# Shaping a minibinder against a YceI-like protein

The binder covers a patch of β-strands and neighboring loops, where small residues and an exposed aromatic ring lie among charged side chains. This surface belongs to a lipid/polyisoprenoid-binding YceI-like domain-containing protein from Bacteroidota.

Target sequence: MQEQAKWVIDPSHTKVGFSVRHFGISETDGFFRNYTATVTSEKEDFSDLAVNVTVQIDSIDTNDAQRDAHLKADDFFNAEKFPEMKFESTKLETTSAENEYKIHGNLTIRDLTKPVVFDLEYAGTVPKDPFGNTKAGFFITGNINRQDFGLTFNVLLGTGNLAVSDKVKINIPVQLLKVA

The binder has 70 residues and meets the target with two helices.

Starting design: VEELEARLFALYMRIDYLIQRYYQLRFELNAAEGSEDAERIKAQIKAVKREIKEAEKEYERVMAEYEAAQ

In silico complex, binder last:
């Protein structure tokens, strides 16, 4: 009983997304299509949320096949050697604002693991749909400096010679389904 | 009894809609970061969060009434 996850990710309404700016002009948006996660929480306000996520790098999708191939290459993610990105939460920190938290965890990209902090907002719960399912909605935002993880290439294929920002924004809508 | 069930379903649909609107606004805010529109979008997000909380409270009230009628 305690070994079963109480919540599962709804992949139809969850998107592991990111964006990065091209030097003063535009943003490239993308997401990872394949991931697995373990999510536990026993409290109705989710103040005890714990998360472990494994993301498959080869599932990166920026809607440009040439760019996606470059991002998987050895001068970026190096998916052949490092096929997975991982996040293991370590602490959920309350804030002065109701339903707004800081989620702390260890992010592993390539061979580097760094502590990170993201903003997590609980938007609300659909208490019981007609099929007996309860859904909880969240949104995760934050910034990562790609240089901290060895993602140091500054010129993107397919975008000309425009430099890529070090800051990578994450924007992740998440819906969780309660397991009976 | 049937009227209460209809209200519960309507509130369920409203909460689901509001959460989807909340996501839409959060993506709009991200795209507008640092622009003149960001403060307007933040205000819309705050309003939607309040609407969600109000709808959840109403759902709880109607659910309690429904259960008492059974």
């Amino acid at each position: 009983m305690q070994e079963q996850a109480k919540w599962v990710i709804d992949p139809s309404h969850t998107k592991v997304g990111f964006s990065v700016r091209h030097f003063g002009i535009s943003e490239t948006d993308g997401f990872f299509r394949n991931y697995t996660a373990t999510v536990t929480s026993e409290k109705e306000d989710f103040s005890d949320l714990a998360v472990n996520v494994t993301v498959q790098i080869d599932s990166i999708d920026t809607n440009d096949a040439q760019r996606d191939a470059h991002l998987k290459a050895d001068d970026f993610f190096n998916a052949e050697k490092f096929p997975e990105m991982k996040f293991e939460s370590t602490k959920l920190e309350t804030t002065s604002a109701e339903n707004e938290y800081k989620i702390h965890g260890n992010l592993t990209i390539r061979d580097l693991t760094k502590p990170v902090v993201f903003d997590l907002e609980y938007a609300g719960t659909v208490p019981k749909d007609p099929f007996g399912n309860t859904k909880a909605g969240f949104f995760i935002t934050g910034n990562i400096n790609r240089q901290d993880f060895g993602l140091t290439f500054n010129v993107l294929l397919g975008t000309g010679n425009l430099a890529v920002s070090d800051k990578v924004k994450i924007n992740i809508p998440v819906q969780l389904l309660k397991v009976a | 009894v049937e009227e209460l069930e209809a209200r519960l379903f309507a509130l369920y649909m409203r909460i689901d809609y509001l959460i989807q609107r909340y996501y839409q606004l959060r993506f709009e805010l991200n795209a507008a970061e640092g622009s003149e529109d960001a403060e307007r979008i933040k205000a819309q997000i705050k309003a939607v969060k309040r609407e969600i909380k109000e709808a959840e409270k109403e759902y709880e009230r109607v659910m309690a009434e429904y259960e008492a009628a059974q």

All structures and binding outcomes here are computational predictions, with nothing measured at the bench. Each variant is built from the best design so far, called the template, and compared with it. Changes are always made to the binder.

## Across the two helices

Problem: What does Y59→W, a larger aromatic side chain on helix 2, do?

Solution: Predicted affinity rises. Both side chains rest against target P127, and binder I52 gains a contact with target A123. The broader indole may cover the proline ring better. W59 joins the template.

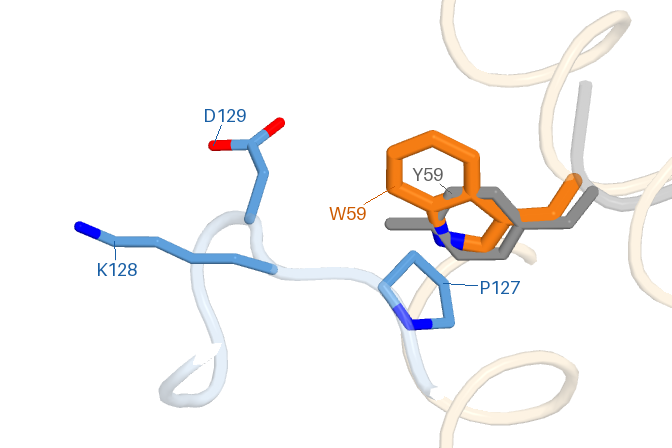
Y59→W beside target P127, K128 and D129, with the old side chain gray, the new one orange and target residues blue. Throughout, dashed lines are the polar contacts of just the one model drawn; the text counts only contacts that most of the models share.

Problem: R26→Y trades a positive charge on helix 1 for an aromatic ring. How does the variant fare?

Solution: It is expected to be a far weaker binder. R26 forms a salt bridge with target E121 and lies against target F139. Tyrosine cannot supply that charge, a plausible cause, although the variant cannot be placed reliably enough to read its contacts. The template keeps R26.

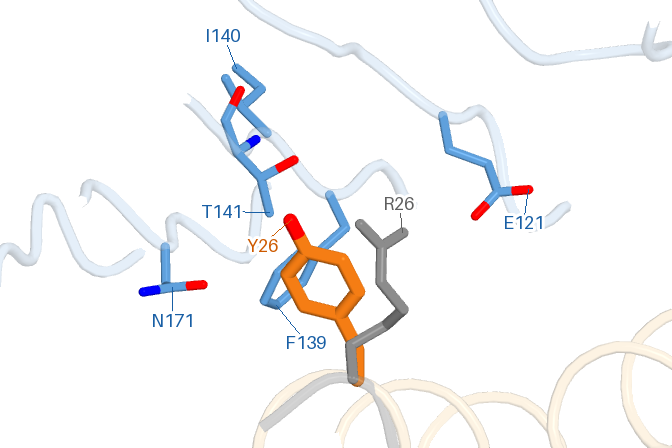
R26→Y laid onto the template's pose, near target E121, F139 and N171.

Problem: What follows from L8→D, which puts an acid early in helix 1?

Solution: The predicted effect is negative, so L8 stays. Neither residue touches the target consistently, and contacts do not explain the result. Aspartate's low helix propensity may contribute.

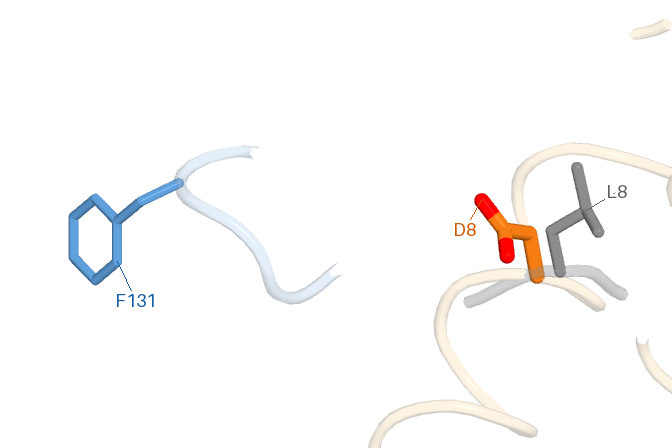
L8→D with target F131.

Problem: How does helix 1 respond to F9→A, Y23→F and R26→K together?

Solution: The modelled interface deteriorates sharply, and the variant is set aside without a dependable pose. In the template, F9 touches target F131, R26 pairs with target E121, and Y23 hydrogen-bonds to the backbone of target F138 and V174. Phenylalanine lacks the hydroxyl for those bonds, which makes Y23→F a suspect, but the three effects cannot be separated.

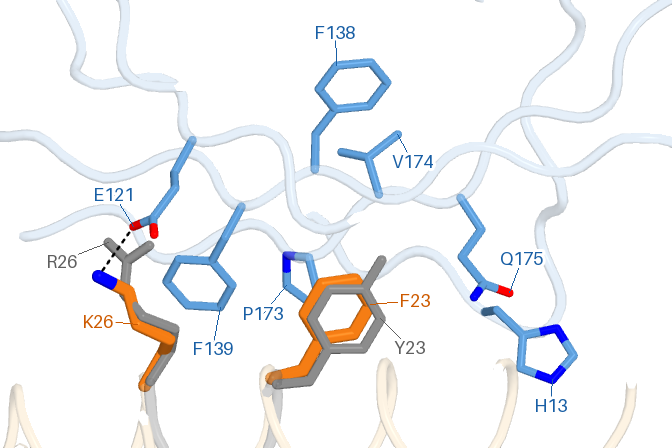
Y23→F and R26→K among target E121, F138, F139 and V174.

Problem: Y22→F removes the hydroxyl from the neighboring tyrosine. What is the effect?

Solution: The change is computed to be favorable. The hydrogen bond to target E121 goes, while the ring still sits against target E121, A123 and F139. Perhaps that bond does not repay the cost of stripping water from the hydroxyl. F22 is carried forward.

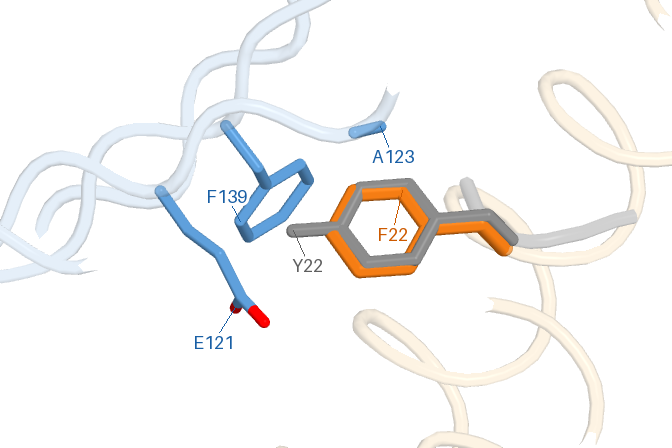
Y22→F beside target E121, A123 and F139.

Problem: What happens when I15→F, R26→I and N30→H are combined along helix 1?

Solution: Predicted affinity falls steeply, and the template stands. There, I15 touches target V126, R26 pairs with target E121, and N30 hydrogen-bonds to target K169 and N171. The variant's placement is too uncertain to interpret. Losing the charge at 26 would fit the R26→Y result, though either new ring could also interfere.

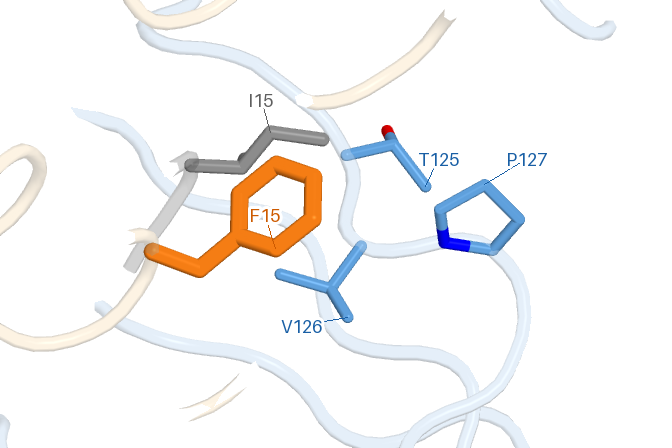
I15→F near target T125, V126 and P127.

## The connecting loop and its flanks

Problem: E33→M makes a residue in the binder's loop nonpolar. Which way does the prediction move?

Solution: The modelled interface deteriorates. E33 forms a salt bridge with target K169, whereas methionine finds no lasting partner. Binder N30 also loses its hydrogen bond to that lysine, suggesting that the glutamate helps position it. E33 is retained.

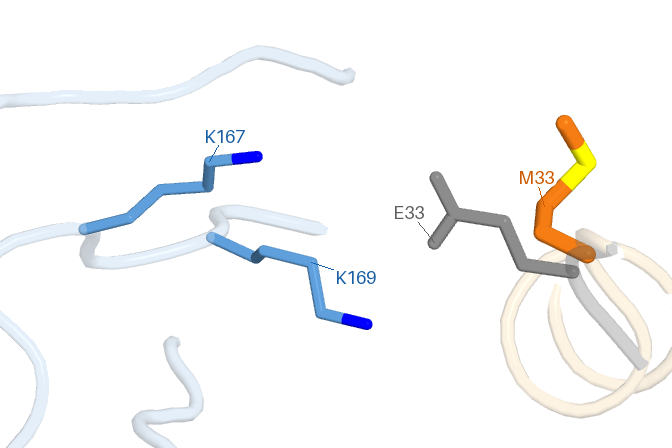
E33→M with target K167 and K169.

Problem: What does the added bulk of I45→F do on helix 2?

Solution: It is computed to be strongly unfavorable, and I45 stays. Isoleucine only grazes target E121, while phenylalanine presses against it, and binder I19 gains target A123. However, binder F22 loses target F139, and binder N30 loses target K169 and N171. The ring seems to make its own contact by displacing others.

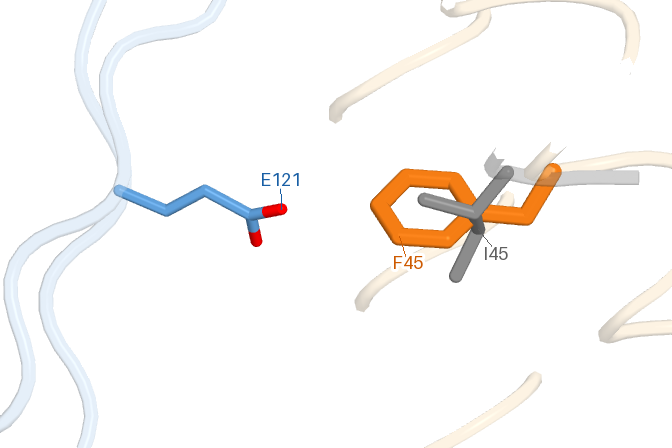
I45→F beside target E121.

Problem: F27→I replaces a ring on helix 1 with a branched hydrophobic side chain. How do they compare?

Solution: The variant is expected to be a weaker binder. F27 spans target F139, N171 and P173, but isoleucine reaches only the first. Binder N30 loses its bond to target K169, and a new contact between binder E56 and target G124 apparently does not compensate. F27 remains.

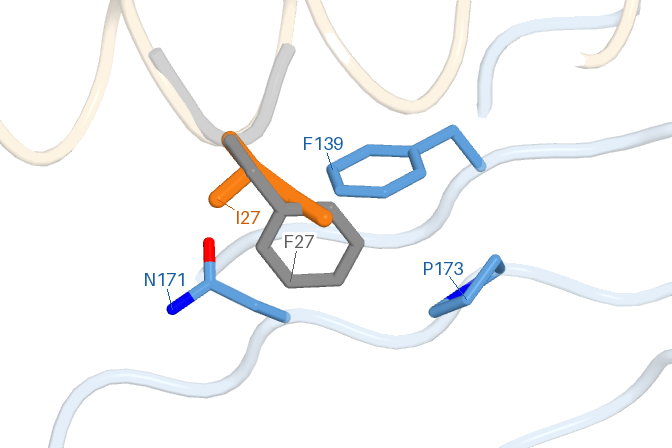
F27→I with target F139, N171 and P173.

Problem: And what about F27→V, one carbon smaller than isoleucine?

Solution: Predicted affinity falls far below the template's, so F27 again remains. Valine also reaches only target F139, and the bond from binder N30 to target K169 disappears. The larger penalty suggests that filling this space matters, beyond simply being hydrophobic.

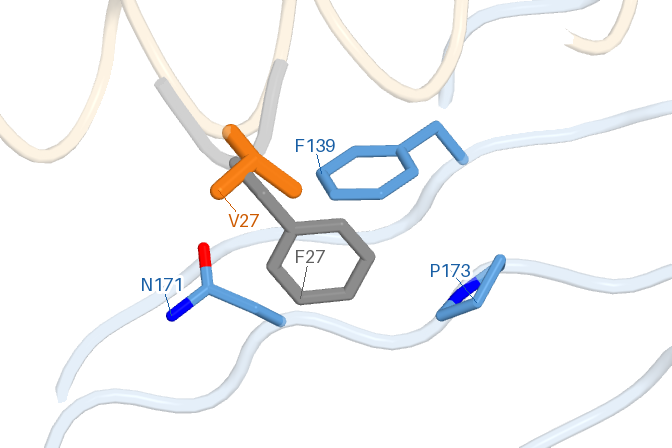
F27→V with target F139, N171 and P173.

## The binding face of helix 1

Problem: What comes of D16→E and R26→K on helix 1, together with E65→A on helix 2?

Solution: The modelled interface improves, and all three enter the template. D16 only brushes target V126 and K135 in the preceding template, whereas the longer E16 forms a salt bridge with that lysine. K26 preserves arginine's contacts with target E121 and F139, and position 65 has no regular partner either way. Glutamate's reach is a likely explanation, but it is not isolated. Lysine's fit here also suggests that R26→K is not the main trouble in its earlier combination.

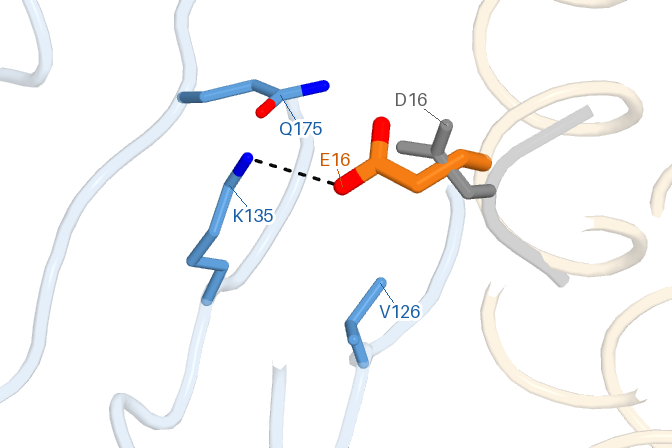
D16→E near target V126, K135 and Q175.

Problem: N30→A trims an amide to a methyl group. What is the result?

Solution: The predicted effect is negative. In this template N30 nestles against target N171, which alanine hardly reaches. Alanine generally suits a helix, but the lost contact appears to matter more. N30 is kept.

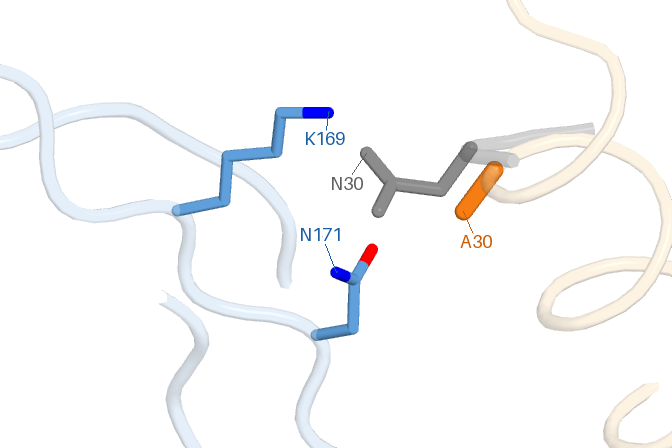
N30→A with target K169 and N171.

Problem: I15→L keeps the side chain's size and moves its branch point. Does that matter?

Solution: Predicted affinity falls, and I15 stays. Both isomers touch target V126, so the contacts offer no clear explanation. A subtle difference in fit is possible.

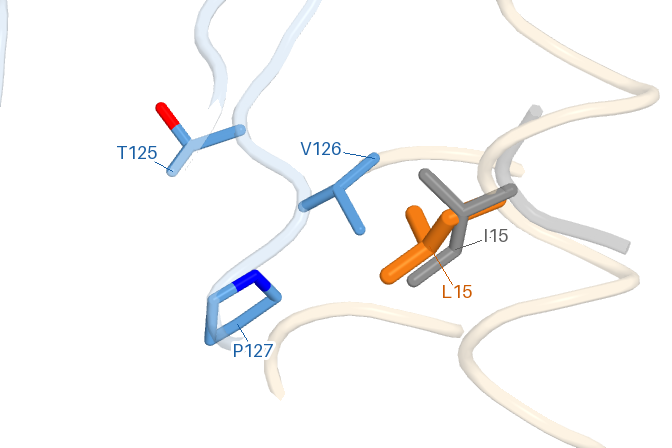
I15→L beside target T125, V126 and P127.

Problem: How does a variant fare with Q20→E and A31→K on helix 1, plus E51→Q on helix 2?

Solution: The combination is computed to be unfavorable and is dropped. Unlike alanine, K31 reaches the target, forming salt bridges with its E27 and D29. Position 20 still only skims target H13 and Q175, position 51 stays unengaged, and binder Y12 loses target P130. The cause is unclear, but added salt bridges evidently do not guarantee a better prediction.

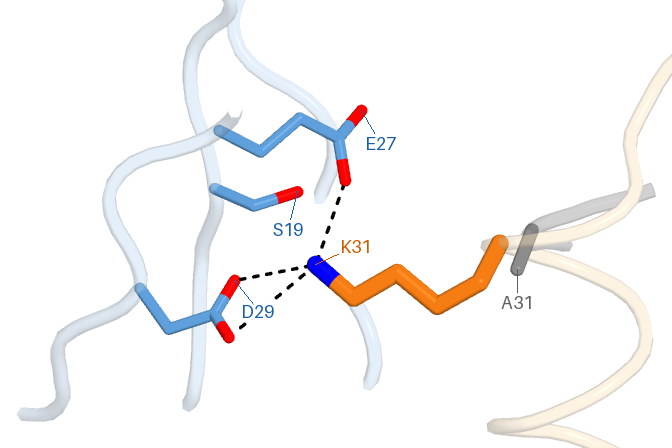
A31→K near target S19, E27 and D29.

Problem: What do I15→L, F22→M and K26→L, all nonpolar replacements, do together?

Solution: The modelled interface deteriorates greatly, leaving the template unchanged. L15 still touches target V126, but M22 loses target F139. L26 lies against target E121 and F139 without a salt bridge. Binder F27 also loses target F139 and P173, while binder N30 moves from target N171 to T141. Disrupted aromatic packing and the missing charge may add to the cost already seen for I15→L.

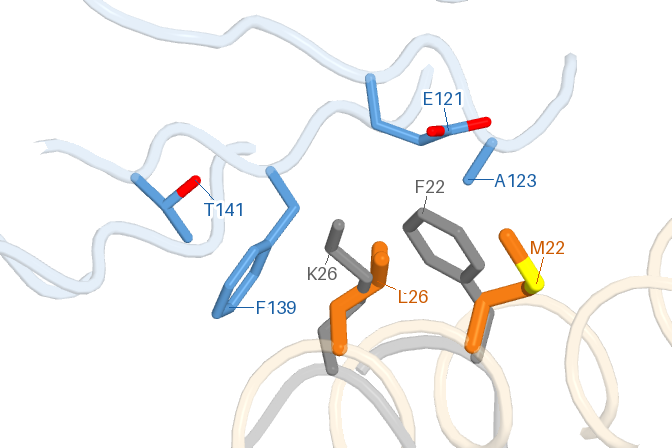
F22→M and K26→L among target E121, A123, F139 and T141.

Problem: E16→R and E33→R reverse two charges, while Y23→M replaces a ring with a flexible chain. What follows?

Solution: The variant is expected to be a much weaker binder and is discarded. No trustworthy arrangement emerges. In the template, E16 and E33 pair with target K135 and K169, which arginines would probably repel. Methionine also cannot reproduce the bonds from binder Y23 to the target backbone. Any of these could contribute.

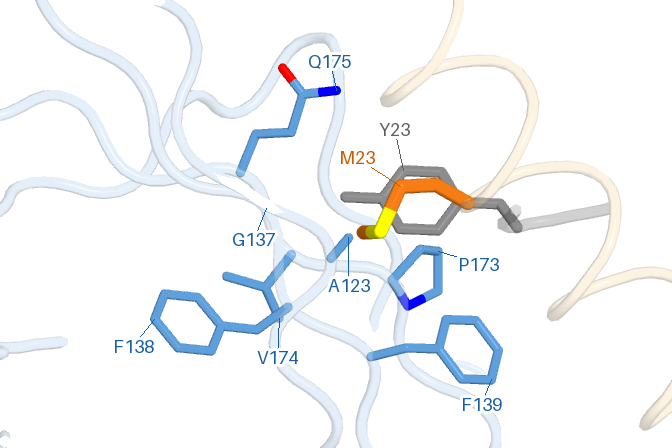
Y23→M among target F138, F139, P173, V174 and Q175.

Problem: What is the effect of redistributing the aromatic groups with E16→Y, F22→L and F27→Y?

Solution: The predicted effect is strongly negative, and none is adopted. With the variant's position unresolved, only the old contacts offer clues. Tyrosine cannot replace the salt bridge from binder E16 to target K135, and the other changes alter two rings that rest on target F139. Their individual shares are unknown.

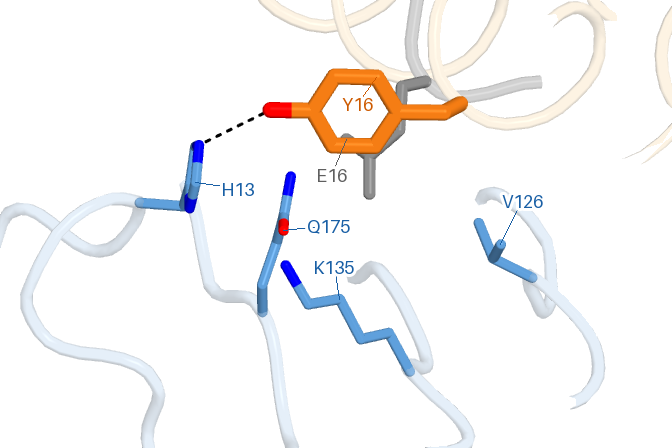
E16→Y near target H13, V126, K135 and Q175.

Problem: F9→A and Y12→S remove two rings early in helix 1, and Q20→E adds a charge. How does this variant compare?

Solution: It is expected to be a stronger binder and becomes the template. A9 gives up only a glancing contact with target P130. Y12 lies against target V126, D129 and P130, whereas S12 hydrogen-bonds to the backbone of target K128. E20 now bonds to target Q175, and binder I15 and I19 gain target P127 and G124, respectively. Smaller side chains may let the helix settle closer. Credit belongs to the set, particularly since F9→A and Q20→E each also appear in an unfavorable combination.

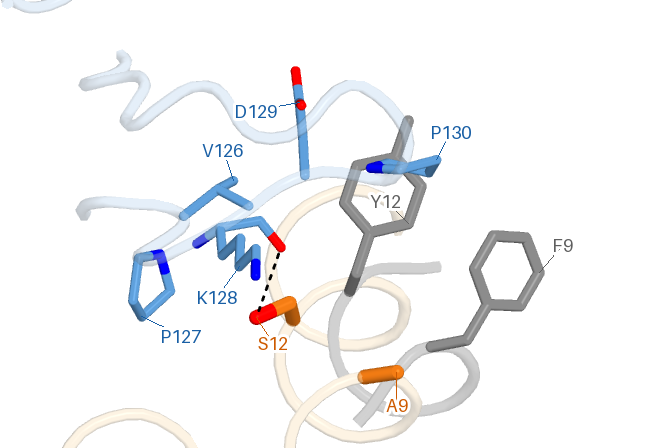
Y12→S and F9→A beside target residues V126 to P130.

## The whole interface

This last template is the best design overall, with a confidently modelled interface and a predicted affinity far above that of the start. It carries F9→A, Y12→S, D16→E, Q20→E, Y22→F, R26→K, Y59→W and E65→A.

Final design: VEELEARLAALSMRIEYLIERFYQLKFELNAAEGSEDAERIKAQIKAVKREIKEAEKEWERVMAAYEAAQ

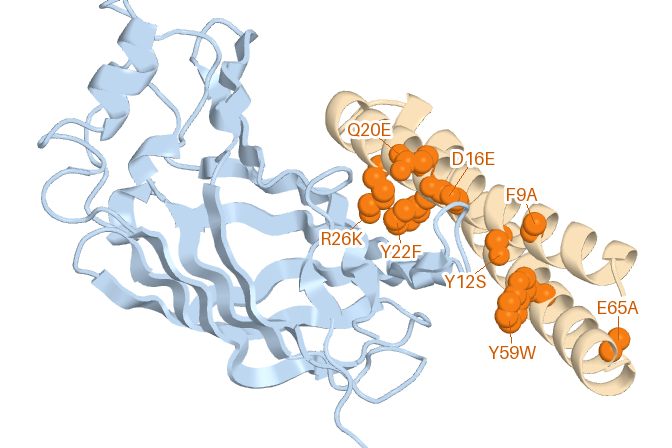
The final complex, with the target pale blue, the binder pale orange and side chains that differ from the start as orange spheres.

The predictions favor a helix that surrounds target F139 with aromatic rings: phenylalanine at binder positions 22 and 27, and tyrosine at 23, whose hydroxyl can bond to the target backbone, although Y23 is never changed alone. Around this core they favor complementary charges, with a positive residue at 26 for target E121 and glutamates at 16 and 33 for target K135 and K169. Asparagine at 30 suits target N171.

Near target V126 and P127, the preferred binder residues are isoleucine at 15 and tryptophan at 59, while A9, S12 and E20 are favored as a group. On helix 2, K49 and K53 meet target acids and E56 bonds to the target backbone, though none is tested.

The predictions argue against smaller side chains at binder positions 27 and 30, a bulky ring at 45, leucine at 15, aspartate at 8, and loss of charge at 26 or 33. They favor new contacts that leave the central packing and its surrounding charge pairs intact.